# Mutations in a minibinder against Paenibacillus Ctc/L25/TL5

The binder covered a patch of β-strands and adjoining loops on the ribosomal 5S rRNA E-loop-binding protein Ctc/L25/TL5 from Paenibacillus. This surface mixed hydrophobic, polar and charged side chains, and the 84-residue minibinder met it with helices 3 and 4 and the loop between them. All structures and outcomes here were computed from models of the interface, and none was measured.

Target sequence: MMQHFQAVTRNSENRGALRQLRKEGRLPCVLLHKGTSVNLHLDEKKFSMWVRDTTSSQLELSFDGADSITATVKEIQRHPVTNDIVHADLLRM

Starting binder: NHDSPKVRRLKKEMAKDLRKAIKKPAKSKEKAAKEARKLIEKYLKKMDLPPDERNFMRLLKAALKDNPGQVNEIIDMLIASLES

Each round made one mutation in the reference, meaning the best design up to that point, and was judged against it.

## Round 1: M77->L

Binder M77, on helix 4, lay across target L32, H33, T36, S37 and V38. With leucine in its place, computed binding went down sharply.

The variant could not be placed reliably on the target, so its contacts are unknown. Leucine is shorter and branched, and it probably could not follow the strand surface as flexible methionine did.

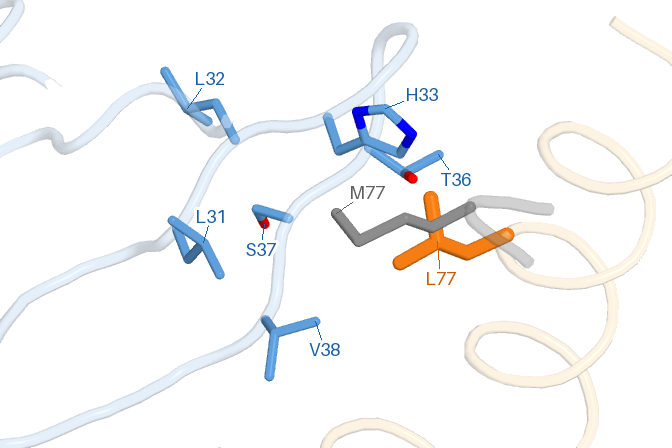
M77->L, with the old side chain in gray, the new one in orange, and target L31, L32, H33, T36, S37 and V38 in blue. Only one of the repeated predictions is pictured each time, with dashes for its possible hydrogen bonds; the text follows the consensus of the predictions, so the two can differ.

## Round 2: D76->L

The neighboring binder residue, D76, only grazed target T36. Changing it to leucine left predicted affinity about where it was, and the mutation was not kept.

L76 had the same marginal contact. Binder Q70 gained a hydrogen bond to the backbone of target N39, while binder M77 lost touch with target L32. Position 76 seemed too peripheral for added hydrophobic surface to matter.

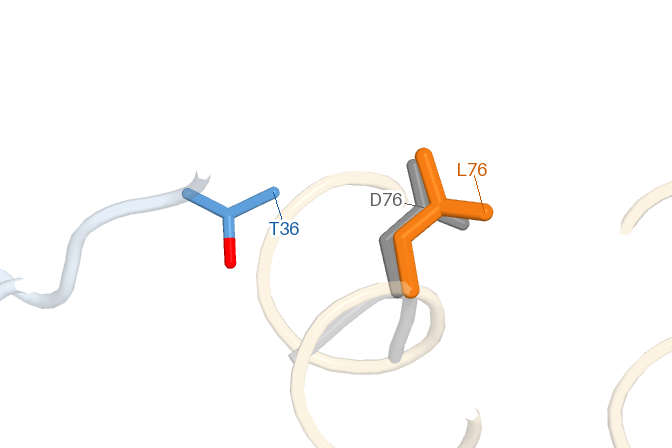
D76->L beside target T36.

## Round 3: R58->P

On helix 3, binder R58 rested against target F63. The proline variant underperformed in silico.

No dependable bound arrangement emerged. Proline lacks the amide hydrogen that a helix needs, so it may have distorted helix 3 as well as removing the arginine contact.

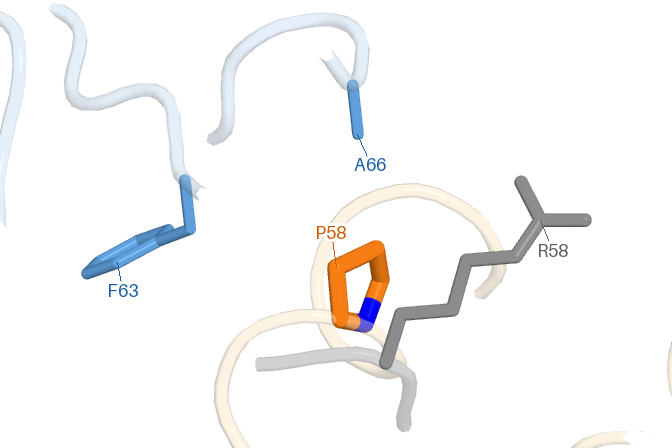
R58->P with target F63 and A66.

## Round 4: S81->D

Binder S81, near the end of helix 4, formed a hydrogen bond with target R92. Aspartate made the modelled interaction much stronger, and this variant became the reference.

D81 formed a salt bridge with target R92, and it both hydrogen-bonded to and packed against target H33. A carboxylate able to engage both residues probably accounted for the gain. Contacts also shifted along helix 3: binder A63 moved from target T9 to F63, binder R58 left that phenylalanine, and binder D66 gained a hydrogen bond to the T9 backbone.

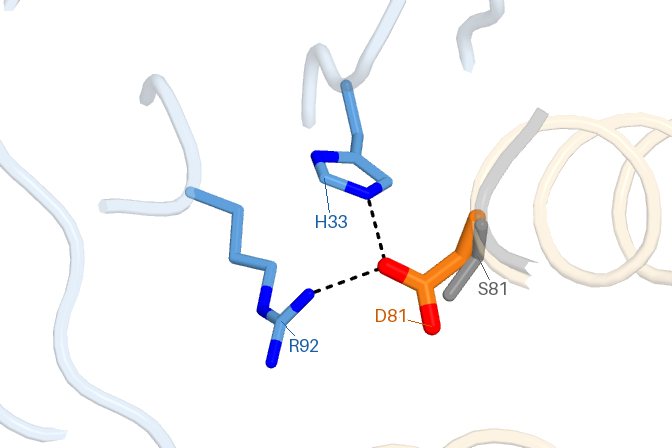
S81->D with target H33 and R92.

## Round 5: E73->L

Binder E73, on helix 4, made only glancing contact with target S37 and V38. Leucine here was predicted to destabilize the complex severely.

The binder's placement became uncertain, and the sparse contacts of E73 did not explain so large a loss. The glutamate may have contributed through longer-range electrostatics or by supporting the binder's own fold.

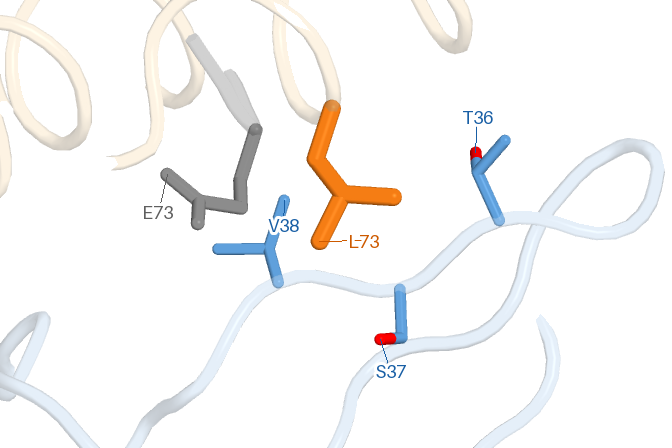
E73->L near target T36, S37 and V38.

## Round 6: R58->M

In the D81 reference, binder R58 lay against target D67. Predicted affinity fell steeply when methionine replaced it.

M58 settled on target F63 instead. Binder A63 lost its contact with that ring, and the hydrogen bonds from binder D66 to the target T9 backbone and from binder N67 to target N11 disappeared, although some packing was gained elsewhere. Methionine kept much of arginine's length but none of its charge, which may have mattered beside an acidic target loop.

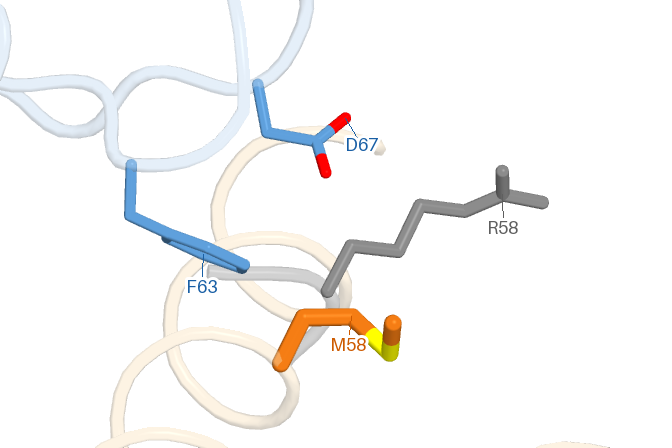
R58->M with target F63 and D67.

## Round 7: R58->K

Binder R58, with its contact to target D67, was next exchanged for lysine, another basic residue. This variant underperformed the reference in silico by a wide margin.

K58 found no lasting partner and the binder shifted on the target, losing the contacts of binder L59 with target I69 and binder A63 with target F63. Positive charge alone was evidently not enough. Together, the proline, methionine and lysine results suggested a need for arginine's reach and broad, flat guanidinium group.

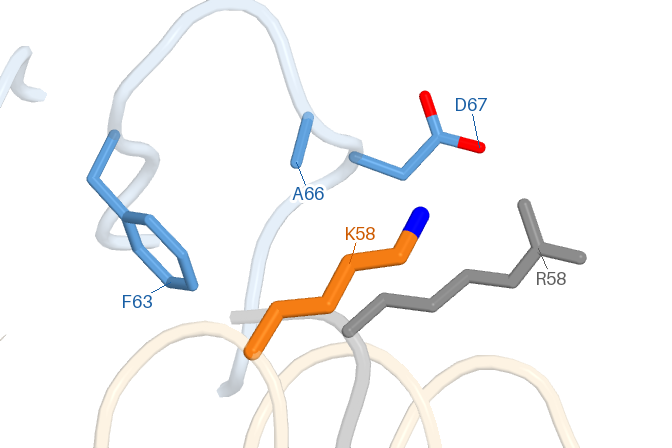
R58->K with target F63, A66 and D67.

## Round 8: D81->Q

Binder D81 held a salt bridge to target R92, along with a hydrogen bond and packing against target H33. Glutamine made the modelled interaction far weaker.

Q81 still hydrogen-bonded to both residues, but the salt bridge and the packing on H33 were gone. Like the original serine, it offered neutral hydrogen bonds, which apparently could not substitute for a negative charge next to R92.

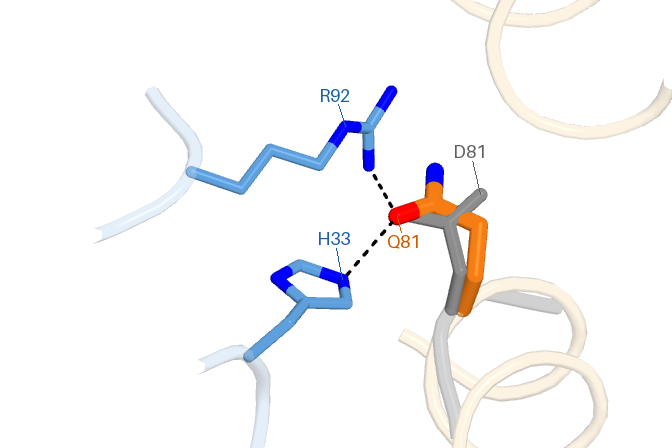
D81->Q with target H33 and R92.

## Round 9: D81->L

Leucine was then tried in place of binder D81, the partner of target H33 and R92. Computed binding dropped heavily.

The prediction gave no trustworthy complex. Leucine resembles aspartate in shape, but its side chain can form neither a salt bridge nor a hydrogen bond, so the result again pointed to the carboxylate as the useful feature.

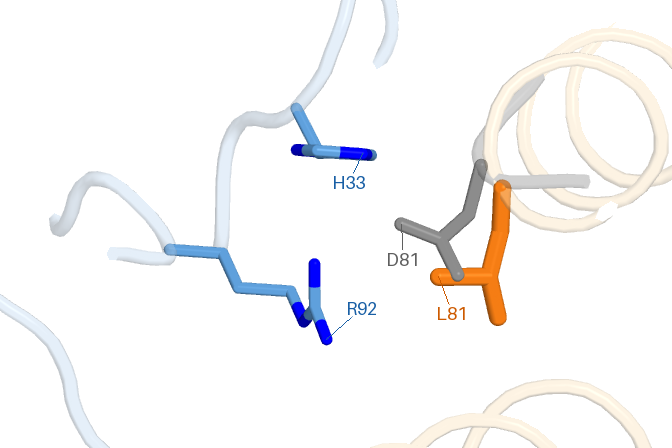
D81->L with target H33 and R92.

## Round 10: M77->V

Binder M77 by now touched target L31 as well as L32, H33, T36, S37 and V38. Substituting valine brought a large fall in predicted affinity.

As with leucine at this position, no binding mode could be assigned with confidence. Both replacements were hydrophobic, so the site probably depended on methionine's long, unbranched shape. Valine's β-branching is also a poor match for a helix.

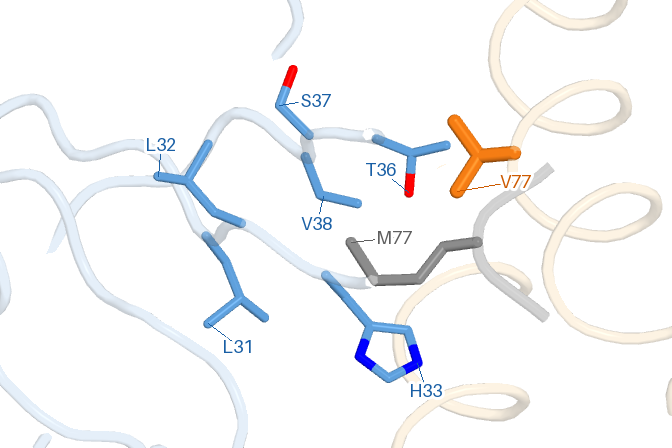
M77->V with target L31, L32, H33, T36, S37 and V38.

## Round 11: L59->F

Binder L59, on helix 3, sat against target S62, F63 and I69. Phenylalanine was predicted to stabilize the complex, and it joined D81 in the new reference.

F59 kept those contacts and also reached target L31 and L61. The larger ring probably filled this hydrophobic patch more completely, outweighing the loss of a hydrogen bond from binder N55 to the backbone of target S68.

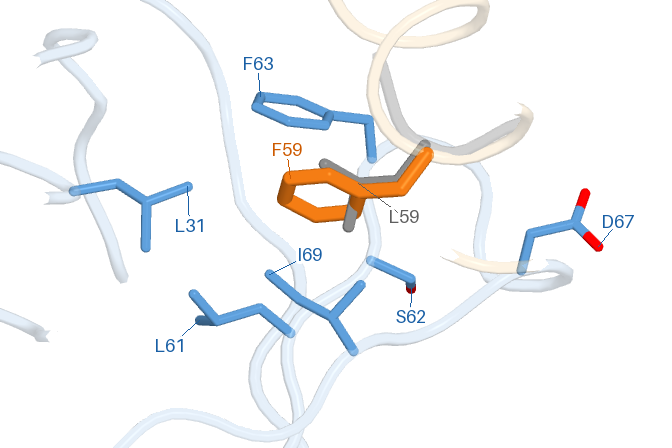
L59->F with target L31, L61, S62, F63, D67 and I69.

## Round 12: S84->D

The binder's C-terminal residue, S84, leaned on target K34. With aspartate there, computed binding was essentially unchanged, and the reference kept its serine.

D84 retained the contact and added a salt bridge to K34. An ion pair at a chain end is likely to be mobile and exposed to water, which could explain why it brought none of the benefit seen at position 81.

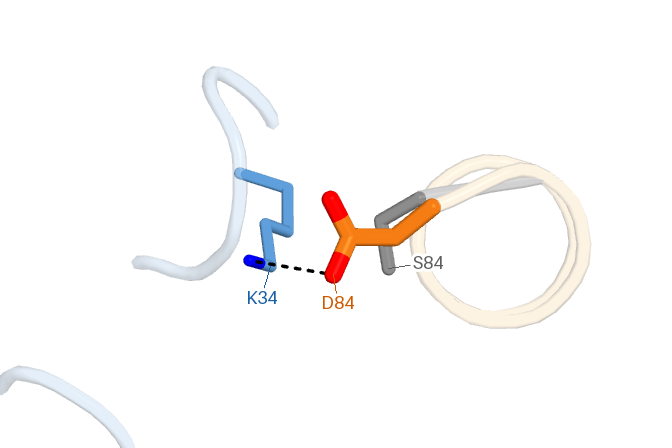
S84->D beside target K34.

## Round 13: H2->K

Binder H2, in the N-terminal loop, had no persistent contact with the target. The lysine variant performed on a par with the reference in silico and was set aside.

K2 also stayed clear of the target, which fitted the neutral result. Hydrogen bonds appeared from binder N67 to target T9 and from binder Q70 to the target R10 backbone, with no evident link to the mutation.

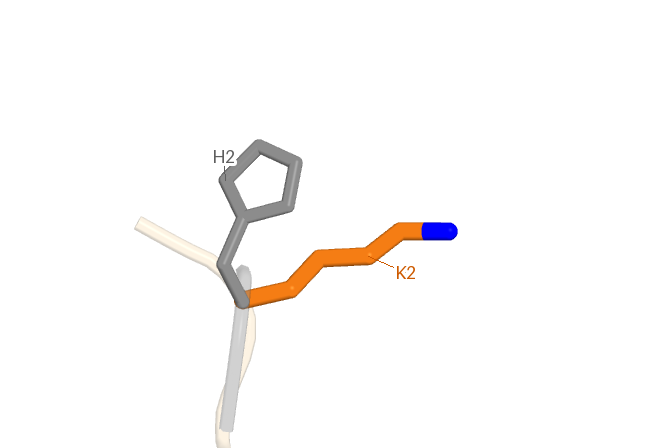
H2->K, with no target residue near enough to be drawn.

## Round 14: F56->Q

The ring of binder F56, on helix 3, nestled against target H33, I69 and R92. Its replacement by glutamine greatly weakened the modelled interaction.

Q56 touched target E75 instead. Helix 4 was affected too, as binder M77 lost its packing with target L32 and binder D81 its packing with target H33. The ring probably supplied hydrophobic contact while also bracing the two target residues that D81 engaged.

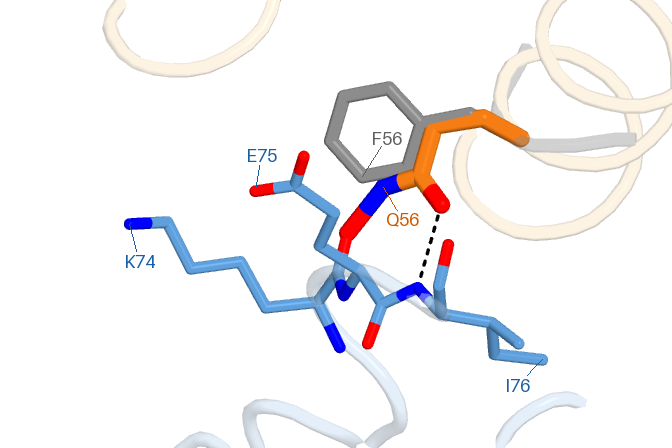
F56->Q, with the old binder laid onto the new pose, near target K74, E75 and I76.

## Round 15: Q70->L

In the loop between helices 3 and 4, binder Q70 lay against target N39 and hydrogen-bonded to its backbone. Predicted affinity held roughly steady with leucine, and the reference stayed as it was.

L70 contacted target T9 instead. The new packing may have offset the lost hydrogen bond, or neither contact may have contributed much.

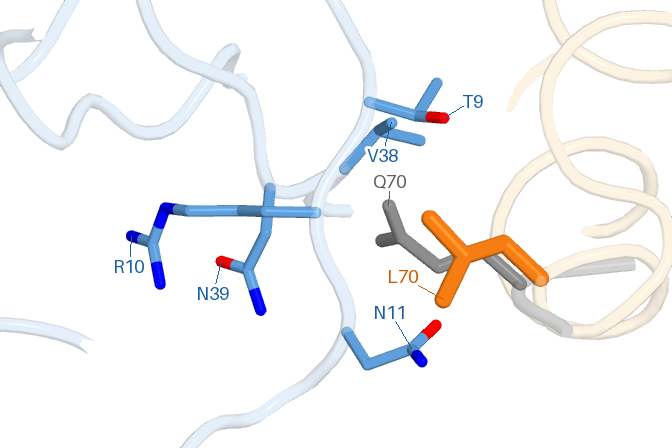
Q70->L with target T9, R10, N11, V38 and N39.

## Round 16: I74->F

Binder I74, on helix 4, touched target V38. Enlarging it to phenylalanine made no clear difference to computed binding, so the mutation was not carried forward.

F74 kept V38 and extended to target T9, while new hydrogen bonds joined binder D66 to the target R10 backbone and binder N67 to target E13. The contacts did not explain why these additions brought no gain.

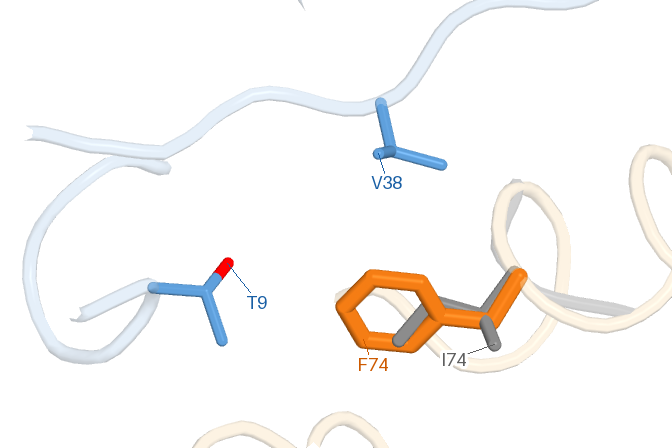
I74->F with target T9 and V38.

## The resulting design: S81->D + L59->F

The best design in the series carried S81->D + L59->F and far outperformed the starting binder in silico. Its interface was predicted with confidence.

Final binder: NHDSPKVRRLKKEMAKDLRKAIKKPAKSKEKAAKEARKLIEKYLKKMDLPPDERNFMRFLKAALKDNPGQVNEIIDMLIADLES

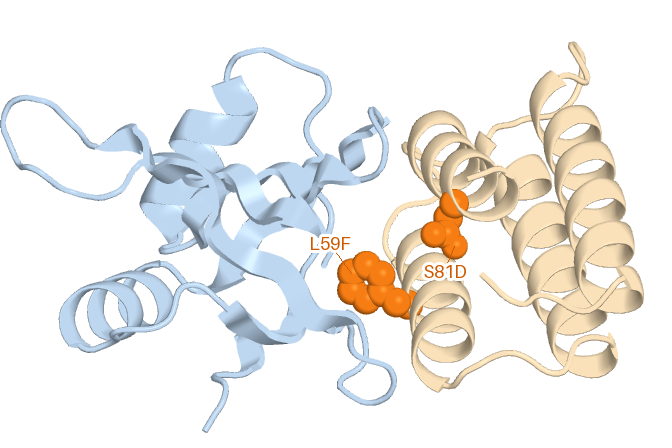
The final complex, with the target in pale blue, the binder in pale orange, and the side chains from S81->D + L59->F as orange spheres.

## What this target wants from a binder

The predictions favored a hydrophobic center built from three binder residues: phenylalanine at 56 against target H33, I69 and R92, phenylalanine at 59 in the patch formed by target L31, L61, F63 and I69, and methionine at 77 across the strands from target L31 to V38. Beside this center, they favored aspartate at binder position 81 to pair with target R92 and H33, and arginine at 58 next to target D67. Glutamate at binder position 73 was also worth keeping, although its role was unclear.

The binder changes to avoid were shorter, branched side chains at 77, neutral ones at 81, glutamine at 56, leucine at 73, and proline, methionine or even lysine at 58. Positions 2, 70, 74, 76 and 84 each tolerated the one substitution tried, but new contacts there did not raise predicted affinity. The models responded most to side-chain shape in the hydrophobic center and to the charged residues around it.